The starting design is a 113-residue nanobody set against a mostly helical face of an archaeal ArnR1-like winged helix-turn-helix domain-containing protein.

Target sequence: MDSSLEQVLGDDEINNLIITVLSDMNAMIIFNQISNSSINSEKVYFYISDAVTKKDYEAGLNKLVKLGMIRLEQDEISLTYKAIQVGNYIRNNL

Starting binder: QVQLVESGGGLVQPGRSLRLSCAASGYTVSSSYMAWYRQAPGKQRELVASIFSSGTTIYADSVKGRFTISRDNGKNTVYLQMNSLKPEDTAVYYCNVGFTKYWGQGTQVTVSS

A model of the two together, with the target as the first chain:
Amino acid sequence: MDSSLEQVLGDDEINNLIITVLSDMNAMIIFNQISNSSINSEKVYFYISDAVTKKDYEAGLNKLVKLGMIRLEQDEISLTYKAIQVGNYIRNNL
Amino acid sequence: QVQLVESGGGLVQPGRSLRLSCAASGYTVSSSYMAWYRQAPGKQRELVASIFSSGTTIYADSVKGRFTISRDNGKNTVYLQMNSLKPEDTAVYYCNVGFTKYWGQGTQVTVSS
């Protein structure tokens, strides 16, 4: 169980996550497609396959998992509490 | 349909300046995140600078202190003022809006000594 996904983030950590995602074009595009709490990975790839290869998609997806921004379970992608905090921070402060 | 038109690129000597412009249209209102990325031959696109709807900016370390991103409120137009240009800044420069996958044709910046 990854308890770090349940913690309240400080502003510095949120800002570092934002910079990290924006600096990885594939991660940025993938993250932008996750607009609800759960979406199928093949559906996300379908929407962006004209802009990314499958290999780059998988690399970007793995980066988002490693950052703790998404969970990938049985091909379903969902946002973590960390990602929700980042989204709220952007909406409220940026 | 999002349309992005980059302009202002050119061939310049090291140490000179260029100002790039990006006009976005067809993008629906709410936030105006705008950014510049660049792509050198054989490399992936990399973030250069971004500006959030609040006016908060982010710069790549390689351009801090030399480049300035700005925006014209109400026109969805972003600018990149590039001072003290170096050969390493040679690339096609692209703008991005709203974190979308949409890109324009880009504008070539070539810095040659």

Every complex described here is a computed model, and every binding outcome is a prediction drawn from it. Residues are numbered sequentially along each chain, without an antibody scheme.

The binder gathers Tyr33, Leu47, Phe52 and Phe99 around the target's Leu22, and its Tyr37 hydrogen bonds to that leucine's backbone. CDR2 covers the target's terminal Leu94, while framework residues Arg45 and Trp103 rest against target Met25. In CDR3, Lys101 forms a salt bridge with target Asp50.

## Design 1: position 99

Changing phenylalanine 99 to tyrosine in CDR3 makes the nanobody more likely to bind, by the model. Both rings lie against target Leu22, Met28 and Asn32, although a hydrogen bond from the binder's backbone to Asn32 disappears. Tyrosine may suit this partly polar patch by keeping the ring and adding a hydroxyl, but no new bond accounts for the gain. This design becomes the parent.

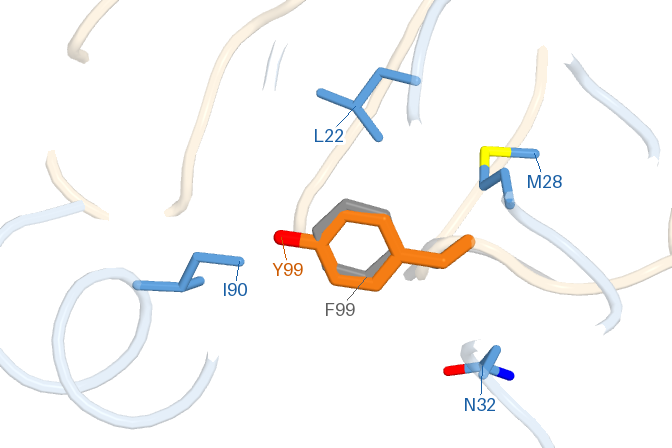
Phenylalanine 99 to tyrosine, with the old side chain in gray, the new one in orange, and target Leu22, Met28, Asn32 and Ile90 in blue. Dashes in these pictures mark polar contacts in a single prediction; a bond that most other predictions lack is treated as absent in the text.

## Design 2: positions 53 and 58

With serine 53 to arginine and isoleucine 58 to leucine, both in CDR2, the model rates binding as more likely. Ser53 hydrogen bonds to the backbone of target Leu94, whereas the longer arginine reaches the backbone of target Arg91. Leu58 settles against target Ile19, which the parent's isoleucine only grazes. Either the added reach or the differently branched side chain could be responsible, and both changes are carried forward.

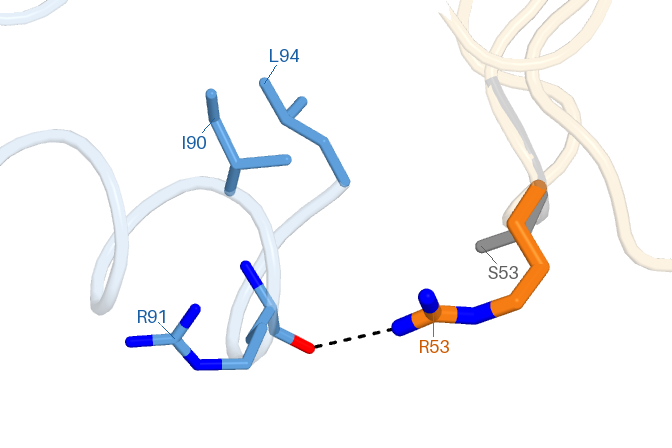
Serine 53 to arginine, beside target Ile90, Arg91 and Leu94.

## Design 3: positions 33 and 53

Tyrosine 33 to leucine in CDR1, together with arginine 53 to valine, leaves the design far less likely to bind, by the model. In the parent, Tyr33 covers target Leu22 and Arg53 bonds to the backbone of target Arg91. Valine's side chain cannot make such a bond, but the variant has no reliable placement, and the two effects cannot be separated.

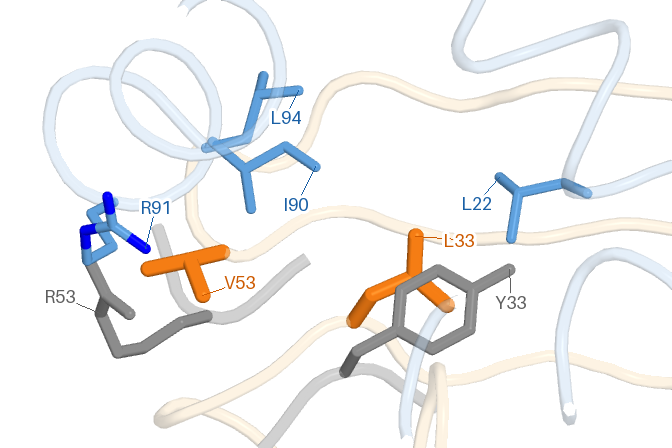
Arginine 53 to valine and tyrosine 33 to leucine, with target Leu22, Ile90, Arg91 and Leu94.

## Design 4: position 98

The model finds the design less likely to bind after a change of glycine 98 to lysine in CDR3. Either residue only brushes target Asn32, so the contacts do not explain the loss. The loop may benefit from glycine's flexibility or small size, and Gly98 stays.

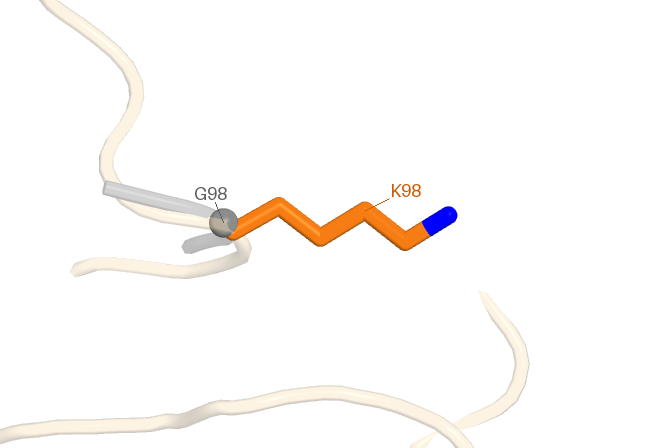
Glycine 98 to lysine, with no target residue near enough to draw.

## Design 5: position 54

Serine 54 to histidine in CDR2 lowers the modelled likelihood of binding. Histidine keeps serine's contact with target Leu94 and adds a backbone-to-backbone hydrogen bond there, but binder Tyr37 loses its packing against target Met28. The bulkier residue may shift the binder enough to cost more than the new bond returns. The parent keeps serine.

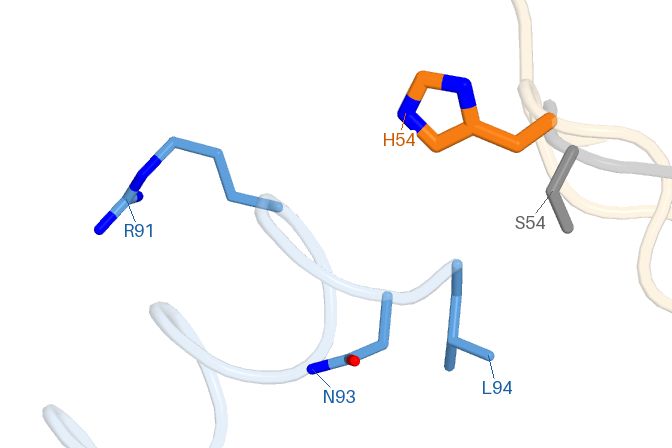
Serine 54 to histidine, near target Arg91, Asn93 and Leu94.

## Design 6: positions 52 and 99

Pairing phenylalanine 52 to tyrosine in CDR2 with tyrosine 99 to glutamate makes binding far less likely, by the model. The parent's two rings both meet target Leu22, with Phe52 also touching Leu94 and Tyr99 touching Met28 and Asn32. No dependable complex emerges for the variant. Burying a hydroxyl and a charge near these largely nonpolar residues is plausibly costly, though neither change is isolated.

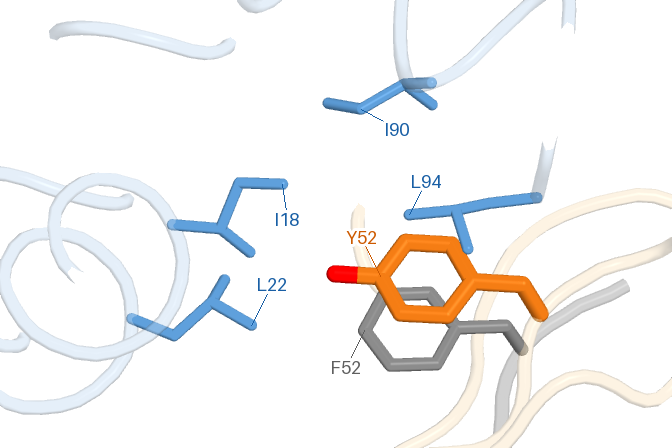
Phenylalanine 52 to tyrosine, among target Ile18, Leu22, Ile90 and Leu94.

## Design 7: positions 52 and 100

A design carrying phenylalanine 52 to glutamine and, in CDR3, threonine 100 to serine is far less likely to bind, according to the model, which cannot place it with confidence. The parent's Phe52 bridges target Leu22 and Leu94, while Thr100 only skims target Met28, Ile29 and Asn32. Loss of the ring is the more natural suspect, but this pair alone cannot establish that.

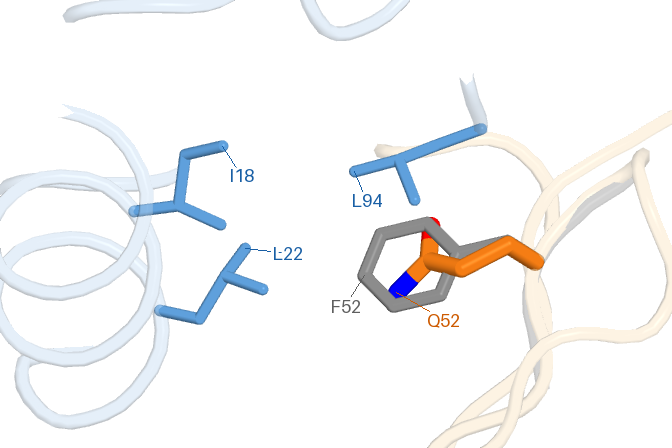
Phenylalanine 52 to glutamine, laid onto the earlier design's pose, with target Ile18, Leu22 and Leu94.

## Design 8: positions 54 and 100

Serine 54 to threonine plus threonine 100 to isoleucine gives a far lower predicted chance of binding. The first adds a methyl group where the parent meets target Leu94. The second removes a hydroxyl and adds bulk near target Met28, Ile29 and Asn32. The variant's position is too uncertain to read new contacts, and neither change is kept.

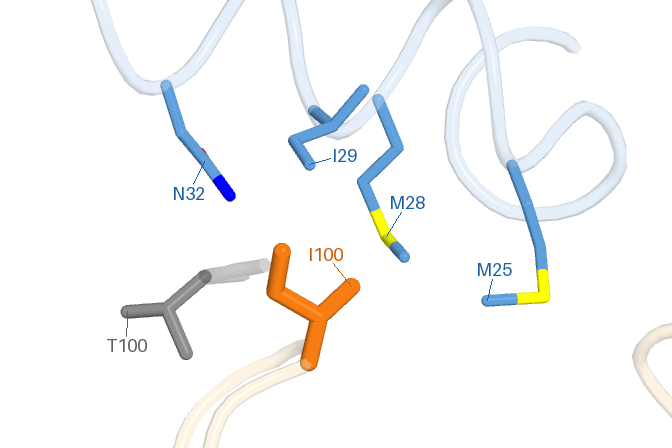
Threonine 100 to isoleucine, facing target Met25, Met28, Ile29 and Asn32.

## Design 9: position 56

After threonine 56 to isoleucine in CDR2, the design is about as likely to bind as the parent, by the model. Both side chains lean on target Leu94, so a more hydrophobic residue seems to add little here. Thr56 is retained.

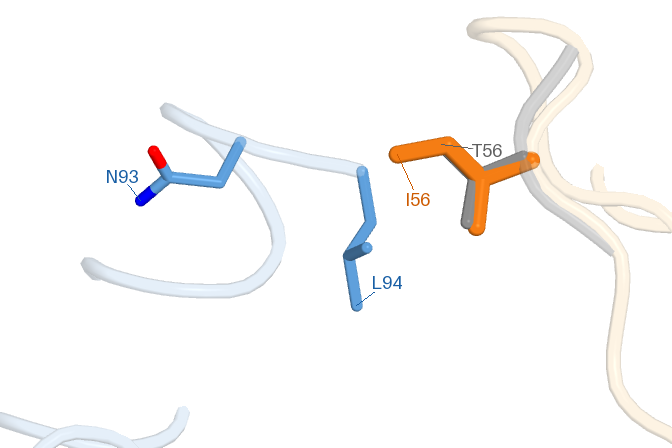
Threonine 56 to isoleucine, next to target Asn93 and Leu94.

## Design 10: positions 52 and 99

The model judges phenylalanine 52 to histidine with tyrosine 99 to proline far less likely to bind, and offers no trustworthy arrangement. Histidine puts a more polar ring where phenylalanine meets target Leu22 and Leu94. Proline removes the aromatic cover over target Leu22, Met28 and Asn32 and constrains the CDR3 backbone. Either could disrupt the interface.

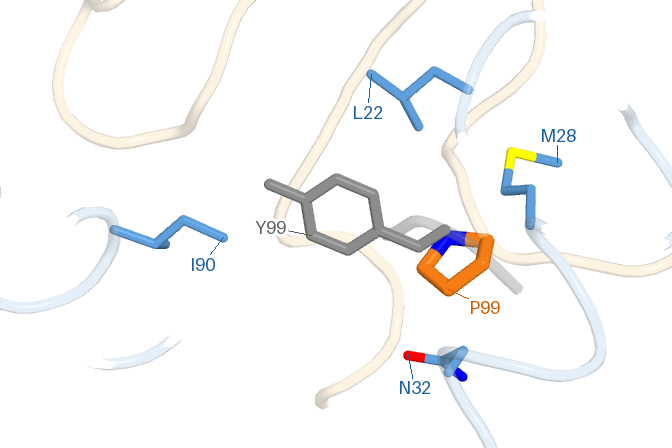
Tyrosine 99 to proline, with target Leu22, Met28, Asn32 and Ile90.

## Design 11: position 100

On its own, threonine 100 to isoleucine makes the nanobody far less likely to bind, by the model. No convincing complex forms, so this change could suffice to explain design 8. Threonine's faint contacts with target Met28, Ile29 and Asn32 do not account for so large a loss. Space may be tight, or the hydroxyl may help shape the loop.

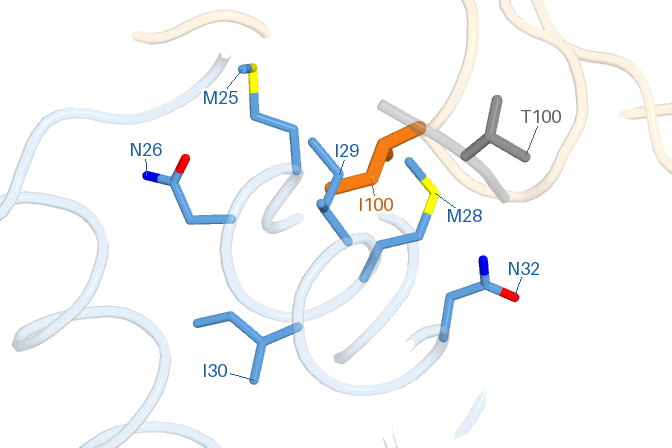
Threonine 100 to isoleucine, overlaid on the earlier design's pose, with target residues including Met28, Ile29 and Asn32.

## Design 12: positions 33 and 52

Tyrosine 33 to phenylalanine and phenylalanine 52 to tryptophan together sharply reduce the modelled likelihood of binding. Both new rings keep their predecessors' contacts, Phe33 gains target Met28, and binder Tyr37 moves its packing from Met28 to Leu22. However, Arg53 loses its bond to target Arg91, and Leu58 leaves target Ile19. The larger tryptophan may displace CDR2, although the change at 33 could contribute. The parent is still design 2.

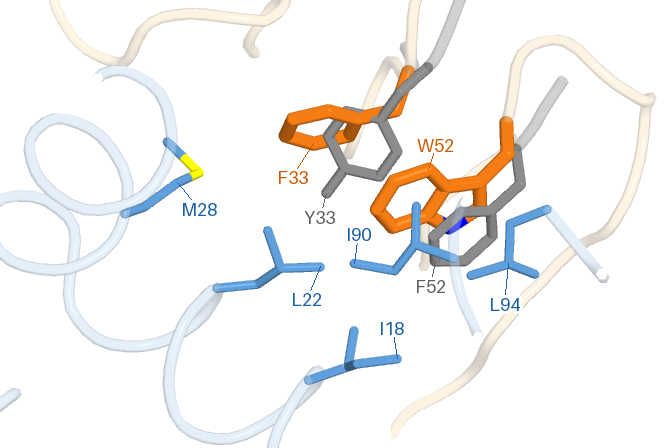
Phenylalanine 52 to tryptophan and tyrosine 33 to phenylalanine, with target Ile18, Leu22, Met28, Ile90 and Leu94.

## Design 13: position 33

Tyrosine 33 to arginine yields a design that is more likely to bind, by the model. Arginine lies against target Leu22 as tyrosine does, with no new salt bridge or hydrogen bond to explain the gain. Its aliphatic stem may cover the leucine while its charged tip stays solvated. Arg33 joins the parent.

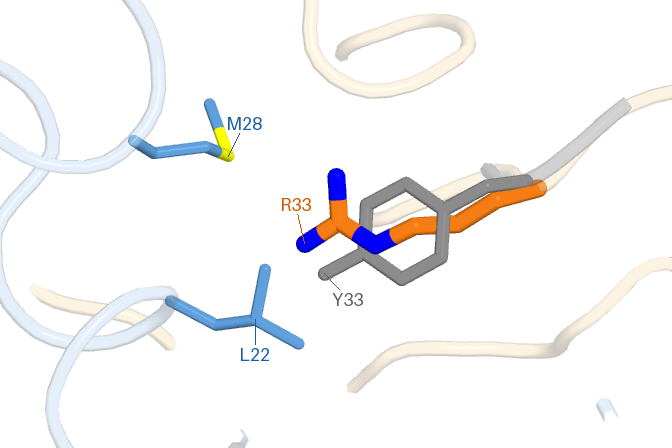
Tyrosine 33 to arginine, beside target Leu22 and Met28.

## Design 14: positions 28 and 100

Threonine 28 to aspartate in CDR1, combined with threonine 100 to serine, leaves the predicted chance of binding essentially unchanged. Binder position 28 has no lasting target contact in either form, and Ser100 keeps threonine's light touch on target Met28, Ile29 and Asn32. Neither change is adopted.

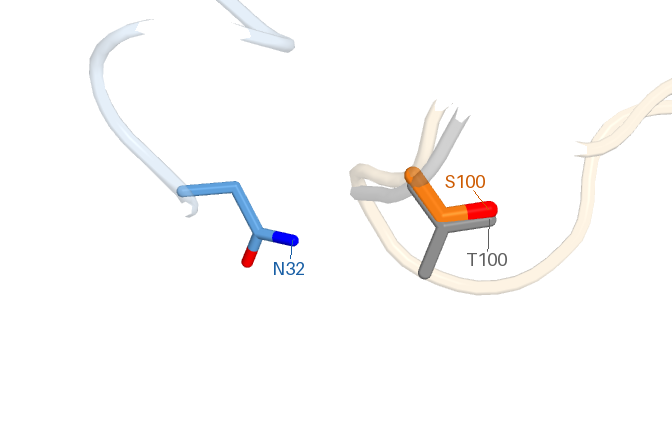
Threonine 100 to serine, near target Asn32.

## Design 15: position 100

With threonine 100 to serine alone, the model rates binding about as likely as for the parent. The same glancing contacts persist, suggesting that threonine's methyl group is dispensable. Set beside isoleucine, which was tried on an earlier parent, this points to a preference for a small polar residue. Thr100 remains.

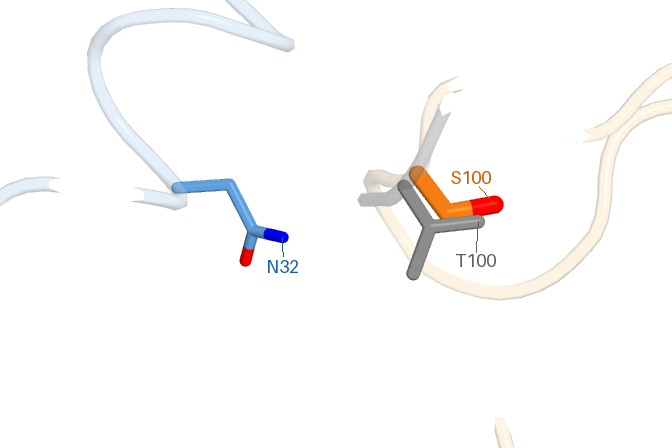
Threonine 100 to serine, shown with target Asn32.

## Design 16: positions 32 and 34

Serine 32 to glutamine and methionine 34 to threonine, both in CDR1, make the design more likely to bind, by the model. Neither position touches the target consistently before or after, so contacts offer no explanation. They flank binder Arg33 and may alter how the loop presents it. Both pass into the parent, their separate contributions unknown.

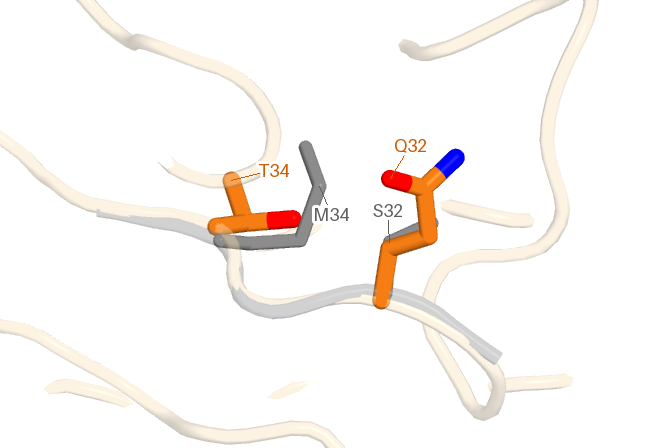
Serine 32 to glutamine and methionine 34 to threonine, with no target residue close enough to show.

## Design 17: position 52

Phenylalanine 52 to glutamine, now alone, leaves the nanobody far less likely to bind in the model. Glutamine still meets target Leu94 but gives up Leu22, and binder Leu58 loses target Ile19. A flexible polar side chain apparently cannot replace the ring spanning the two leucines, which supports the suspicion from design 7. Phe52 stays.

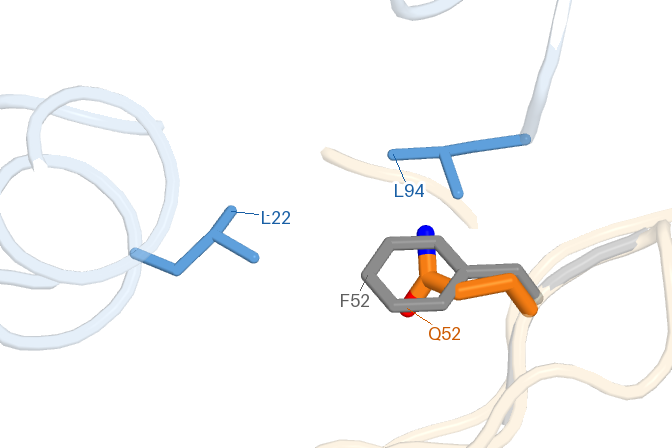
Phenylalanine 52 to glutamine, with target Leu22 and Leu94.

## The resulting binder and what the target favors

Design 16 is the best overall and is far more likely to bind than the start, by the model. It carries serine 32 to glutamine, tyrosine 33 to arginine, methionine 34 to threonine, serine 53 to arginine, isoleucine 58 to leucine and phenylalanine 99 to tyrosine. Its interface is predicted with confidence.

Final binder: QVQLVESGGGLVQPGRSLRLSCAASGYTVSSQRTAWYRQAPGKQRELVASIFRSGTTLYADSVKGRFTISRDNGKNTVYLQMNSLKPEDTAVYYCNVGYTKYWGQGTQVTVSS

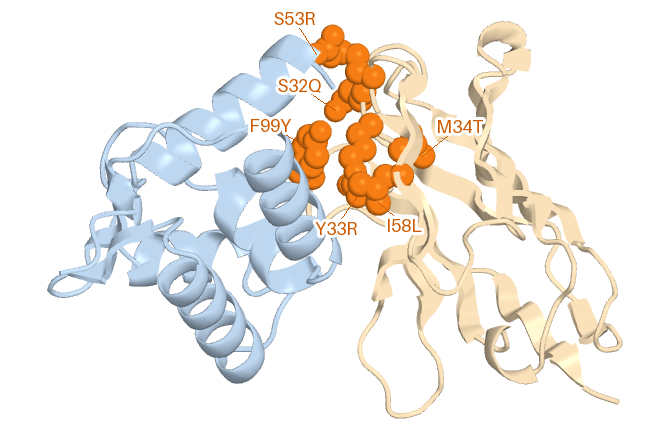
The whole final complex, with the target pale blue, the binder pale orange and the side chains that differ from the start as orange spheres.

The predictions favor a binder that encloses target Leu22 and holds Leu94. Phenylalanine at binder position 52 touches both, and every design replacing it fares far worse, though only glutamine is tested alone. Tyrosine is preferred at 99, where it finally meets target Leu22, Met28, Asn32 and Ile90, and arginine is preferred to tyrosine at 33. Binder Arg53 and Leu58 are favored as a pair, supplying a long hydrogen bond donor for the backbones of target Arg91 and Leu94 and a nonpolar partner for Ile19. Binder Gln32 and Thr34 also help together, seemingly indirectly.

Binder Tyr37, Arg45, Leu47, Lys101 and Trp103 provide the remaining packing, further hydrogen bonds and the salt bridge to target Asp50, but alternatives there are untested. The predictions favor keeping binder positions 54, 98 and 100 small, and argue against histidine, lysine and isoleucine there, respectively. They also caution against giving up the rings at 52 and 99, or gaining one local contact at the expense of others across the interface.